Researcher: The target is a LysR family transcriptional regulator from Archaea, possibly just one domain of it: MKLKPKFKLWLEMDGKPIIGEGKADLLMEIYETGSLSAAARNLNISYRHAHEMVSELNERCGMEIIATEVGGASGGGTRLTKKGRKLVESYLAMKDGLENWLESQTI

The starting nanobody, numbered sequentially along its chain, is: QVQLQESGGGLVQAGGSLRLSCAASGSISFINKMGWYRQAPGKQRELLASITSDGITNYADSVKDRFTISRDNAKNTVYLQINSLKPEDTAVYYCNSKIYRPYGGKTDYWGQGTQVTVSS

Predicted complex (target, then binder):
Amino acid sequence: MKLKPKFKLWLEMDGKPIIGEGKADLLMEIYETGSLSAAARNLNISYRHAHEMVSELNERCGMEIIATEVGGASGGGTRLTKKGRKLVESYLAMKDGLENWLESQTI
Amino acid sequence: QVQLQESGGGLVQAGGSLRLSCAASGSISFINKMGWYRQAPGKQRELLASITSDGITNYADSVKDRFTISRDNAKNTVYLQINSLKPEDTAVYYCNSKIYRPYGGKTDYWGQGTQVTVSS
């Protein structure tokens, strides 16, 4: 029997979860689209849920990971800050390193 | 979207060296890894070397003693130093960038290629 191992990864700060797969996916979509509403649609989650994820992330980090700009008819813009991009990059690099290590393993 | 621009190819005599460069531009902040491939006429494209964002390298056995991949994250550029070139190394060399996507996905982007020709 050959089993393929999987894992879940999240990063914590001061004992609080900061970012896992769901938040990383949301940040990637915000980066690509520049829009929280578009990111939410692309991930098939409600705008309210996406907004809560962003608010929680900024609060727990104690800094702006996502910045929102007020707009008119288009509903404004949303972008990752430089710290937000670094946070996602750190998460993805760690996840990829673990995936590569697991691919070399047999259970 | 991502654009990859290769440079550094050309004609070189057997035993010589070249340094290939590949600069990534566009909306890329979440690169999984970058790599170099080559394709000789009538053959399949083959992976030569890859490097992850945290610096982990991998090499094909056929080139591991002669080729060296490196990257400059500040410039989003990857390099392939190709040494002790042989006529059988003649091919179009392609840069690849693999970009993270949601749900564990990754998307490949390819450069247009740069010709390396090794004369005997």
């Amino acid at each position: 029997m050959k089993l393929k191992p999987k894992f879940k990864l999240w990063l914590e700060m001061d004992g609080k979860p900061i970012i896992g797969e769901g938040k990383a996916d949301l940040l990637m979509e915000i980066y690509e689209t520049g829009s929280l509403s578009a990111a939410a649609r692309n991930l098939n989650i409600s705008y309210r849920h996406a907004h809560e994820m962003v608010s929680e992330l900024n609060e727990r980090c104690g800094m702006e990971i996502i910045a929102t700009e007020v707009g008119g008819a288009s509903g404004g813009g949303t972008r990752l800050t430089k710290k937000g991009r670094k946070l996602v990059e750190s998460y993805l690099a760690m996840k990829d390193g673990l995936e590569n290590w697991l691919e070399s393993q047999t259970i | 979207q991502v654009q990859l621009q290769e440079s550094g190819g050309g004609l070189v005599q057997a035993g010589g060296s070249l340094r290939l460069s590949c600069a990534a531009s566009g909306s890329i902040s979440f690169i999984n890894k970058m790599g170099w491939y080559r394709q000789a006429p009538g053959k399949q494209r083959e992976l030569l070397a890859s490097i992850t964002s945290d610096g982990i390298t991998n090499y094909a056995d056929s080139v591991k003693d002669r080729f060296t991949i490196s990257r400059d994250n500040a410039k989003n550029t990857v390099y392939l130093q190709i040494n002790s070139l042989k006529p059988e190394d003649t091919a179009v060399y392609y840069c690849n960038s693999k970009i993270y996507r949601p749900y564990g996905g990754k998307t490949d982007y390819w450069g247009q290629g740069t010709q390396v020709t090794v004369s005997s």

Modeller: Every structure and outcome here is a model's prediction, with no experimental check.

Researcher: What does Y100→F do in the binder's CDR3?

Modeller: Computed binding goes down. The tyrosine rests against the target's L92 and D96, but with phenylalanine the model cannot settle on a pose. Only a hydroxyl is removed, and the contacts don't explain why that matters here. The starting design remains the baseline.

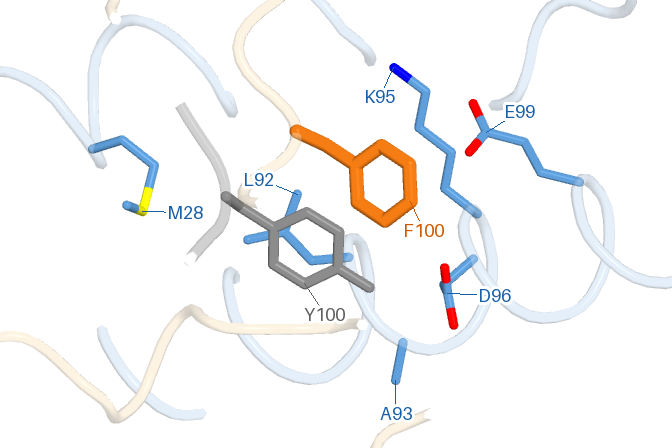
Y100→F near the target's M28, L92 and D96, with the old side chain gray, the new one orange and target residues blue. Each close-up shows one of several predicted models, with close polar atoms joined by dashes; the discussion ignores those that don't recur across predictions.

Researcher: And K98→R, also in CDR3?

Modeller: That is expected to help, and it becomes the baseline. The lysine has no consistent partner, whereas arginine forms a salt bridge with the target's D96, probably thanks to its longer reach and broad charged end. Other contacts shift too, with the backbone of the binder's D54 gaining a hydrogen bond to the target's E89.

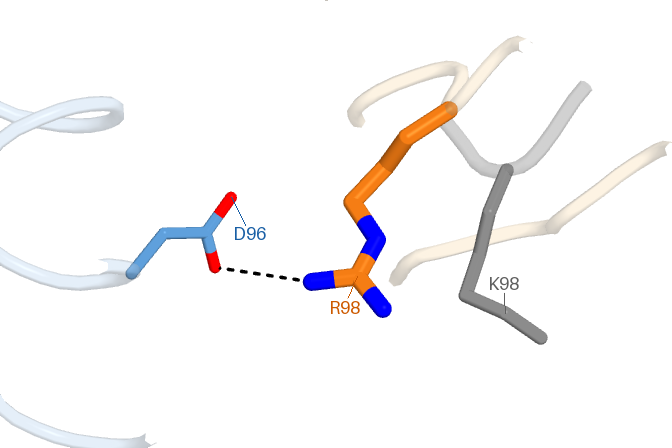
K98→R beside the target's D96.

Researcher: How does I56→Y fare in CDR2?

Modeller: It ranks far worse, so isoleucine stays. I56 lies against the target's S90, and the tyrosine candidate has no reliable pose. The ring may be too bulky to sit so close to that helix.

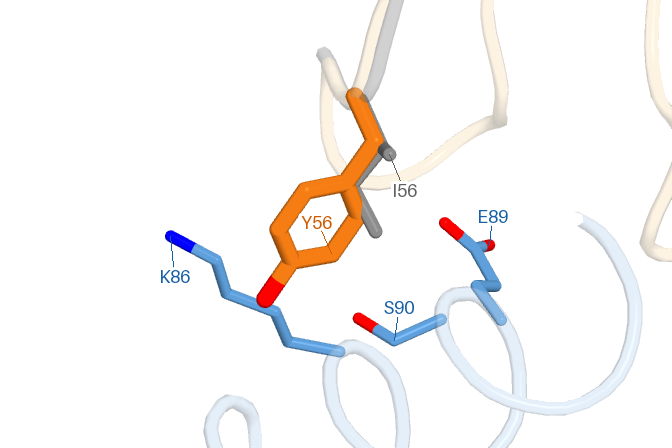
I56→Y laid onto the earlier design's pose, with the target's K86, E89 and S90.

Researcher: What about K106→Y in CDR3?

Modeller: Computed binding hardly moves, and the baseline keeps lysine. K106 forms salt bridges with the target's D96 and E99, while tyrosine finds no lasting contact. Those bridges seem dispensable here, perhaps because exposed charges are nearly as well served by water.

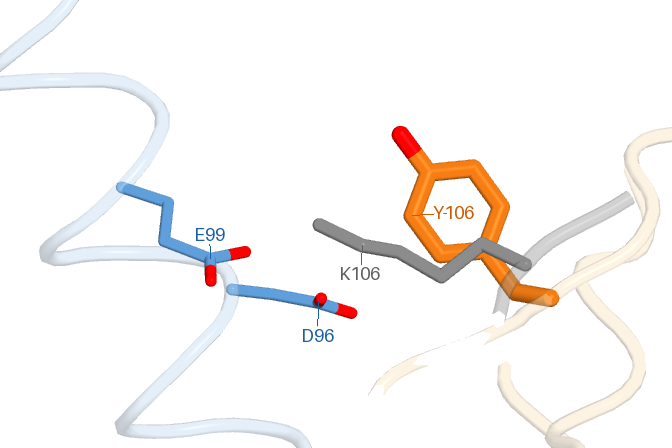
K106→Y with the target's D96 and E99.

Researcher: Suppose we make D54→S in CDR2.

Modeller: Computed binding goes up sharply, and this is the new baseline. The aspartate holds a negative charge close to the target's E89, also negative. Serine keeps the backbone hydrogen bond to E89, adds one from its side chain and touches the target's K86. Replacing repulsion with a hydrogen bond is the likely reason. The binder's I56 now reaches K86 as well.

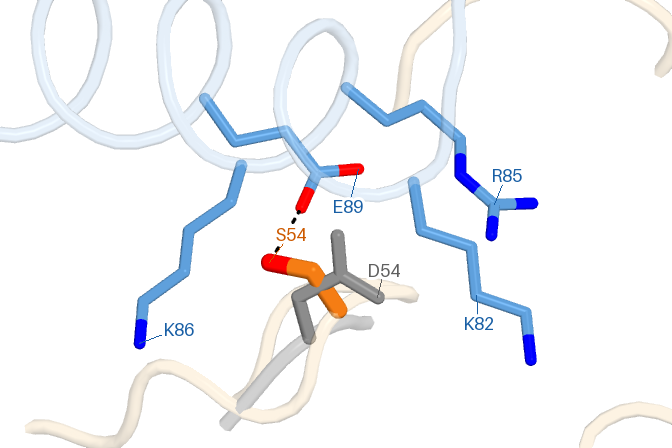
D54→S among the target's K82, R85, K86 and E89.

Researcher: Does I31→L in CDR1 make a difference?

Modeller: It ranks about the same, so I31 stays. Both side chains nestle against the target's M28, Y31 and V88, and leucine also reaches E89. This largely hydrophobic patch appears to accept either shape.

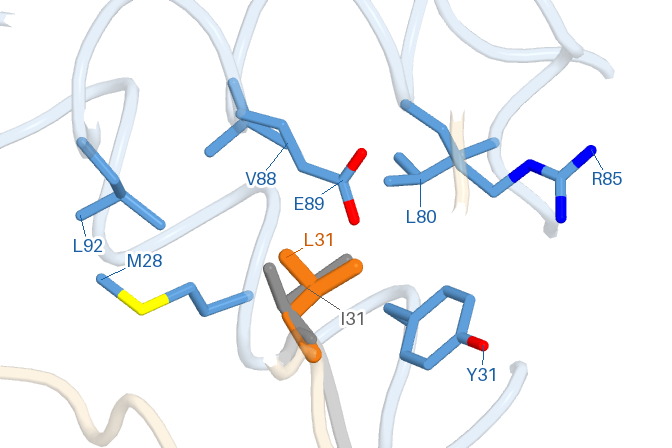
I31→L with the target's M28, Y31, V88 and E89.

Researcher: And next door, F30→S?

Modeller: By the model, that candidate is less likely to bind, and we keep F30. The ring leans on the target's E32, whereas the serine residue makes a backbone hydrogen bond to the target's R85. The binder's S29 gains backbone bonds too, but its I31 and P102 lose some packing. The new bonds apparently don't repay the lost surface contact.

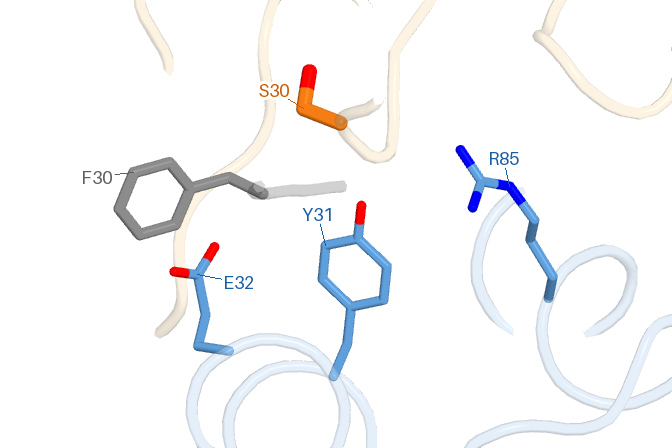
F30→S near the target's Y31, E32 and R85.

Researcher: What happens with Y103→R in CDR3?

Modeller: The ranking is essentially unchanged, and tyrosine stays. Both residues bond through their backbone to the target's D25, lie against its L43 and hydrogen-bond to the L43 backbone. Arginine also reaches the backbone of the target's N42, while the binder's P102 loses touch with L43. Either long hydrogen-bond donor seems to serve.

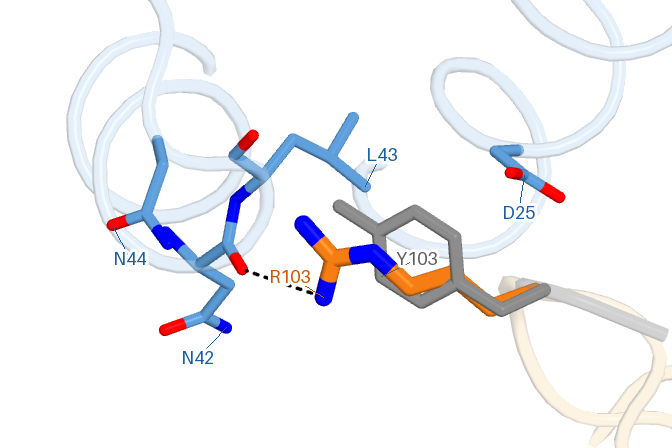
Y103→R with the target's D25, N42, L43 and N44.

Researcher: How about Y100→N?

Modeller: It is expected to hurt badly, so the baseline stands. Y100 now hydrogen-bonds to the target's D96 as well as covering it and L92. With asparagine, no dependable pose emerges. A small amide can form hydrogen bonds, but presumably cannot replace the ring's broad face against leucine.

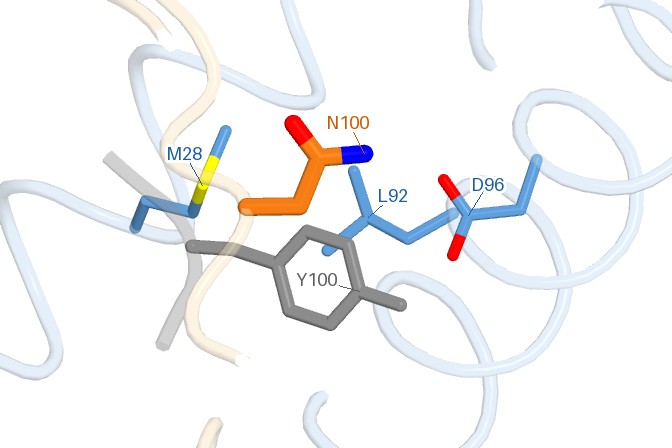
Y100→N laid onto the earlier design's pose, with the target's M28, L92 and D96.

Researcher: What does K33→L do in CDR1?

Modeller: Computed binding goes down, and K33 is retained. Lysine forms a salt bridge with the target's D96, which leucine only grazes. A hydrocarbon side chain offers a carboxylate no partner, so this bridge seems to matter more than those of the binder's K106.

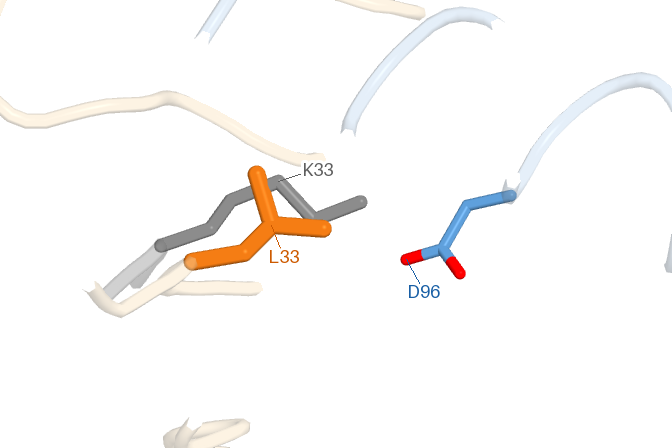
K33→L beside the target's D96.

Researcher: What does Y100→F do on the present baseline?

Modeller: This time it ranks better, and it is carried forward. Phenylalanine gives up the hydrogen bond to the target's D96 but still lies against D96 and L92. The binder's I31 moves from the target's V88 to L92, and its S53 gains hydrogen bonds to the target's R85 and E89. The same change ranks worse without R98 and S54, so its effect depends on the background. Perhaps those residues steady the pose enough to make the hydroxyl unnecessary, though we can't separate their roles.

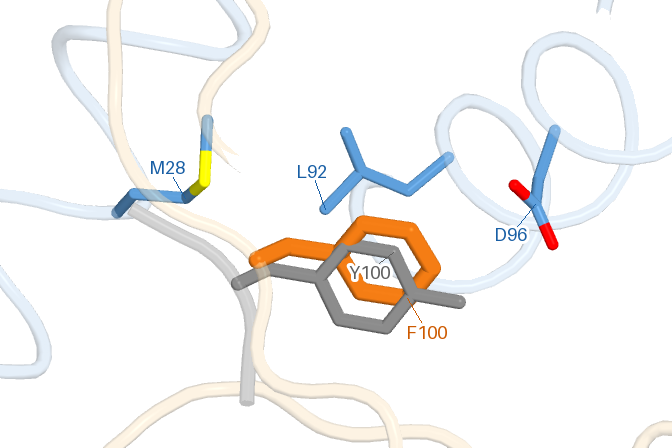
Y100→F with the target's M28, L92 and D96.

Researcher: And S29→D in CDR1?

Modeller: The model sees no real difference, so serine stays. Either residue merely brushes the target's Y31 and E32. The added charge is probably too far out on the rim to count.

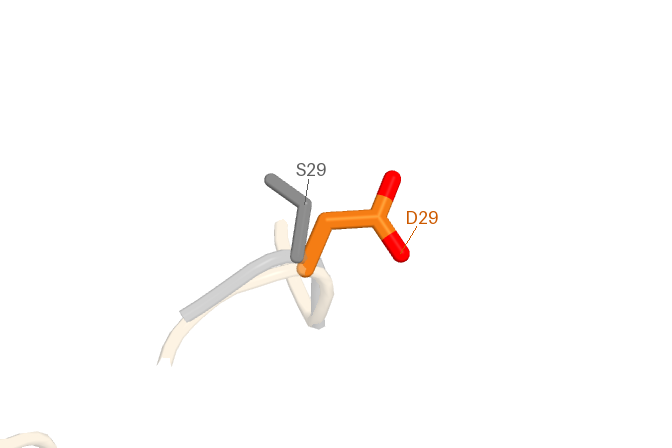
S29→D, with no target residue close enough to be drawn.

Researcher: How does R101→L come out in CDR3?

Modeller: It is expected to hurt, and the baseline keeps arginine. R101 makes a salt bridge with the target's E32, while leucine only skims the target's M28. The binder's F30 also loses E32, and its I31 loses the target's L92. New contacts from the binder's P102 and Y103 don't appear to make up for the missing charge pair.

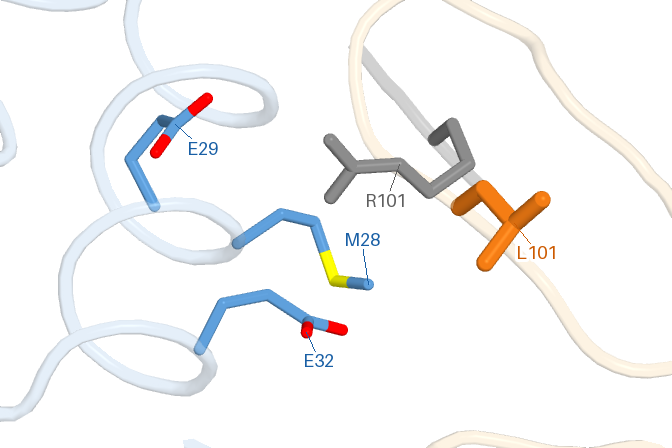
R101→L near the target's M28, E29 and E32.

Researcher: What about T52→S in CDR2?

Modeller: That ranks far worse, so T52 stays. Both residues touch the target's E89 and hydrogen-bond to it, so their own contacts don't explain the drop. Elsewhere, the binder's S53 loses its backbone bond to E89, and its I31 and P102 lose the target's L92 and L43 respectively. Threonine's methyl group may help hold the loop in shape.

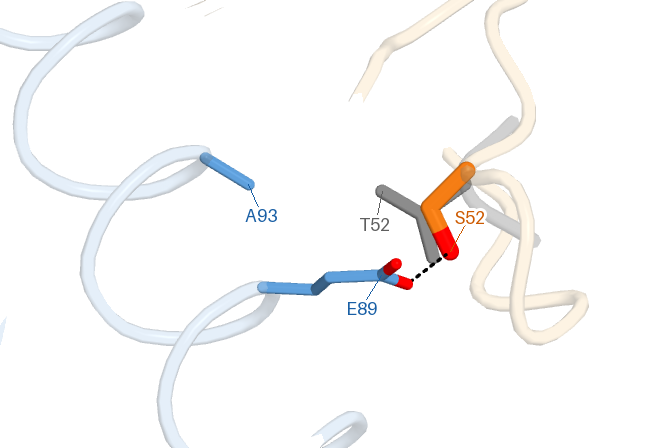
T52→S with the target's E89 and A93.

Researcher: And F100→E?

Modeller: The model makes it much less likely to bind, and we keep phenylalanine. The ring sits against the target's L92 and D96, while glutamate leaves the pose uncertain. It would remove the hydrophobic face and put a negative charge beside D96, and both probably contribute.

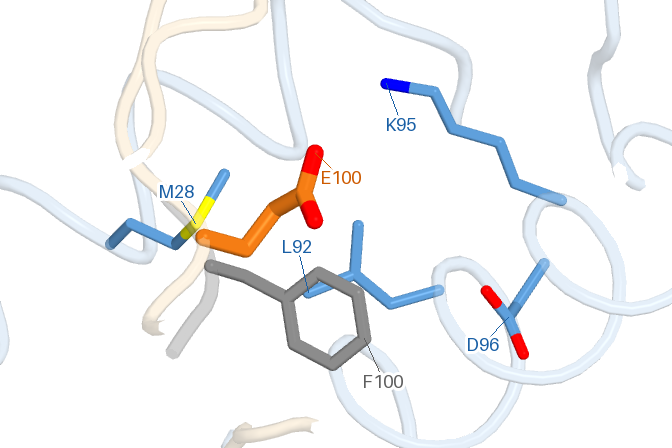
F100→E with the target's M28, L92, K95 and D96.

Researcher: What does S54→Y do?

Modeller: Computed binding goes down, so serine remains. Tyrosine keeps the backbone bond to the target's E89 and spreads over its K82, K86 and E89, but loses serine's side-chain hydrogen bond. The binder's S53 also lets go of the target's R85. A well-placed hydroxyl seems worth more here than extra surface.

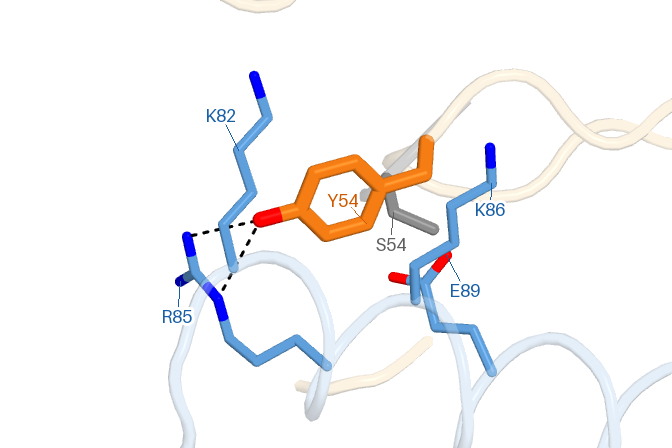
S54→Y among the target's K82, R85, K86 and E89.

Researcher: How does Y103→R fare now that F100 is in place?

Modeller: It again ranks level with the baseline, which keeps tyrosine. Arginine preserves the hydrogen bonds to the target's D25 and L43 and adds one to the N42 backbone. However, neither it nor the binder's P102 now rests against L43, so gains and losses may cancel.

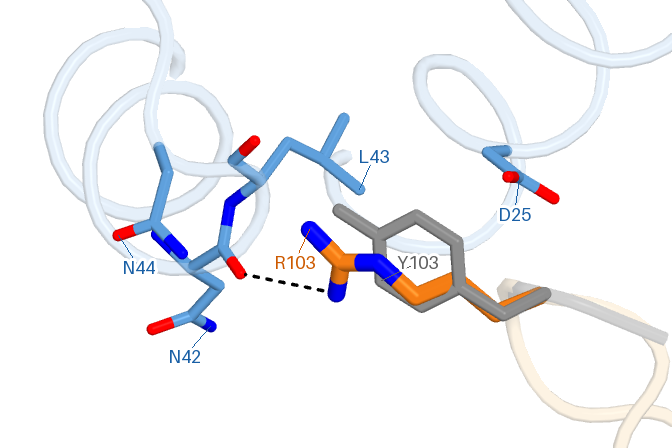
Y103→R beside the target's D25, N42, L43 and N44.

Researcher: What about K106→D?

Modeller: Computed binding falls steeply, and lysine stays. The salt bridges to the target's D96 and E99 vanish, aspartate finds no regular partner, and the binder takes a different pose. Since tyrosine loses those bridges without penalty on an earlier baseline, the likelier cause is repulsion from this acidic patch.

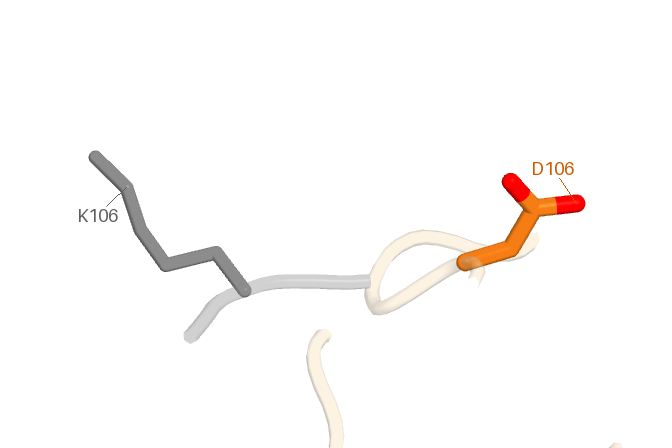
K106→D with the old binder laid onto the new pose and no target residue close enough to be drawn.

Researcher: And S54→G?

Modeller: It ranks far worse, leaving the baseline as it is. Glycine keeps the backbone bond to the target's E89 but loses the side-chain bond and the contact with K86. The binder's S53 loses its backbone bond to E89 too. This suggests that serine does more than avoid a negative charge, and glycine may also loosen the loop.

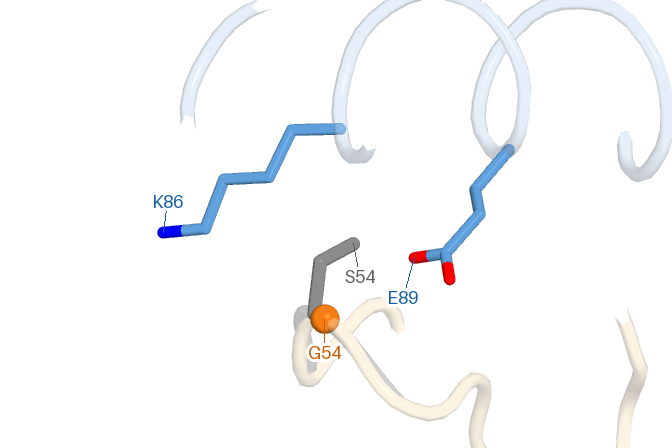
S54→G with the target's K86 and E89.

Researcher: Which design comes out best overall?

Modeller: The one carrying K98→R, D54→S and Y100→F. It ranks far better than the start, and its predicted interface is confident. Its sequence is: QVQLQESGGGLVQAGGSLRLSCAASGSISFINKMGWYRQAPGKQRELLASITSSGITNYADSVKDRFTISRDNAKNTVYLQINSLKPEDTAVYYCNSRIFRPYGGKTDYWGQGTQVTVSS

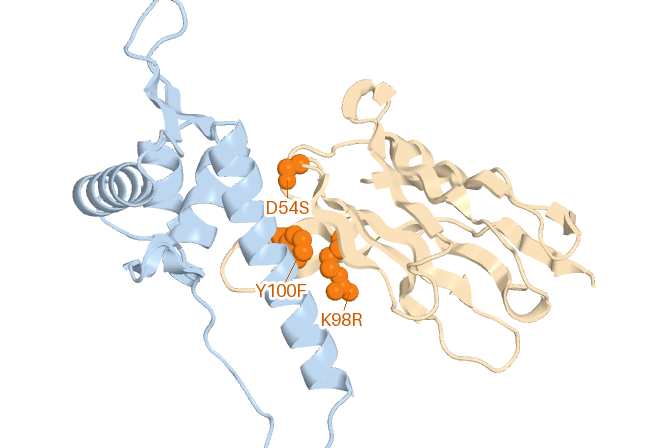
The whole final complex, with the target pale blue, the binder pale orange and the side chains that differ from the start as orange spheres.

Researcher: So what does this target want from a binder?

Modeller: The predictions favor positive side chains facing its acidic helical surface: the binder's K33 and R98 at the target's D96, and R101 at E32. Around the target's E89 they favor small hydroxyl-bearing residues, T52, S53 and S54, with threonine clearly preferred to serine at 52. Against the target's L92 they favor an aromatic ring at binder position 100, with phenylalanine ahead of tyrosine only once R98 and S54 are present.

The binder's F30 is worth keeping, and its P102 sits against the target's D25, M28, E29 and L43, though no candidate tests it. There is more freedom at binder position 31, which takes isoleucine or leucine, at 103, which takes tyrosine or arginine, and at 29 on the rim. Position 106 tolerates tyrosine in place of lysine.

On the binder, the predictions argue against acidic side chains at 54, 100 and 106, tyrosine at 54 or 56, glycine at 54, asparagine at 100, serine at 30, and leucine in place of the positive charges at 33 and 101.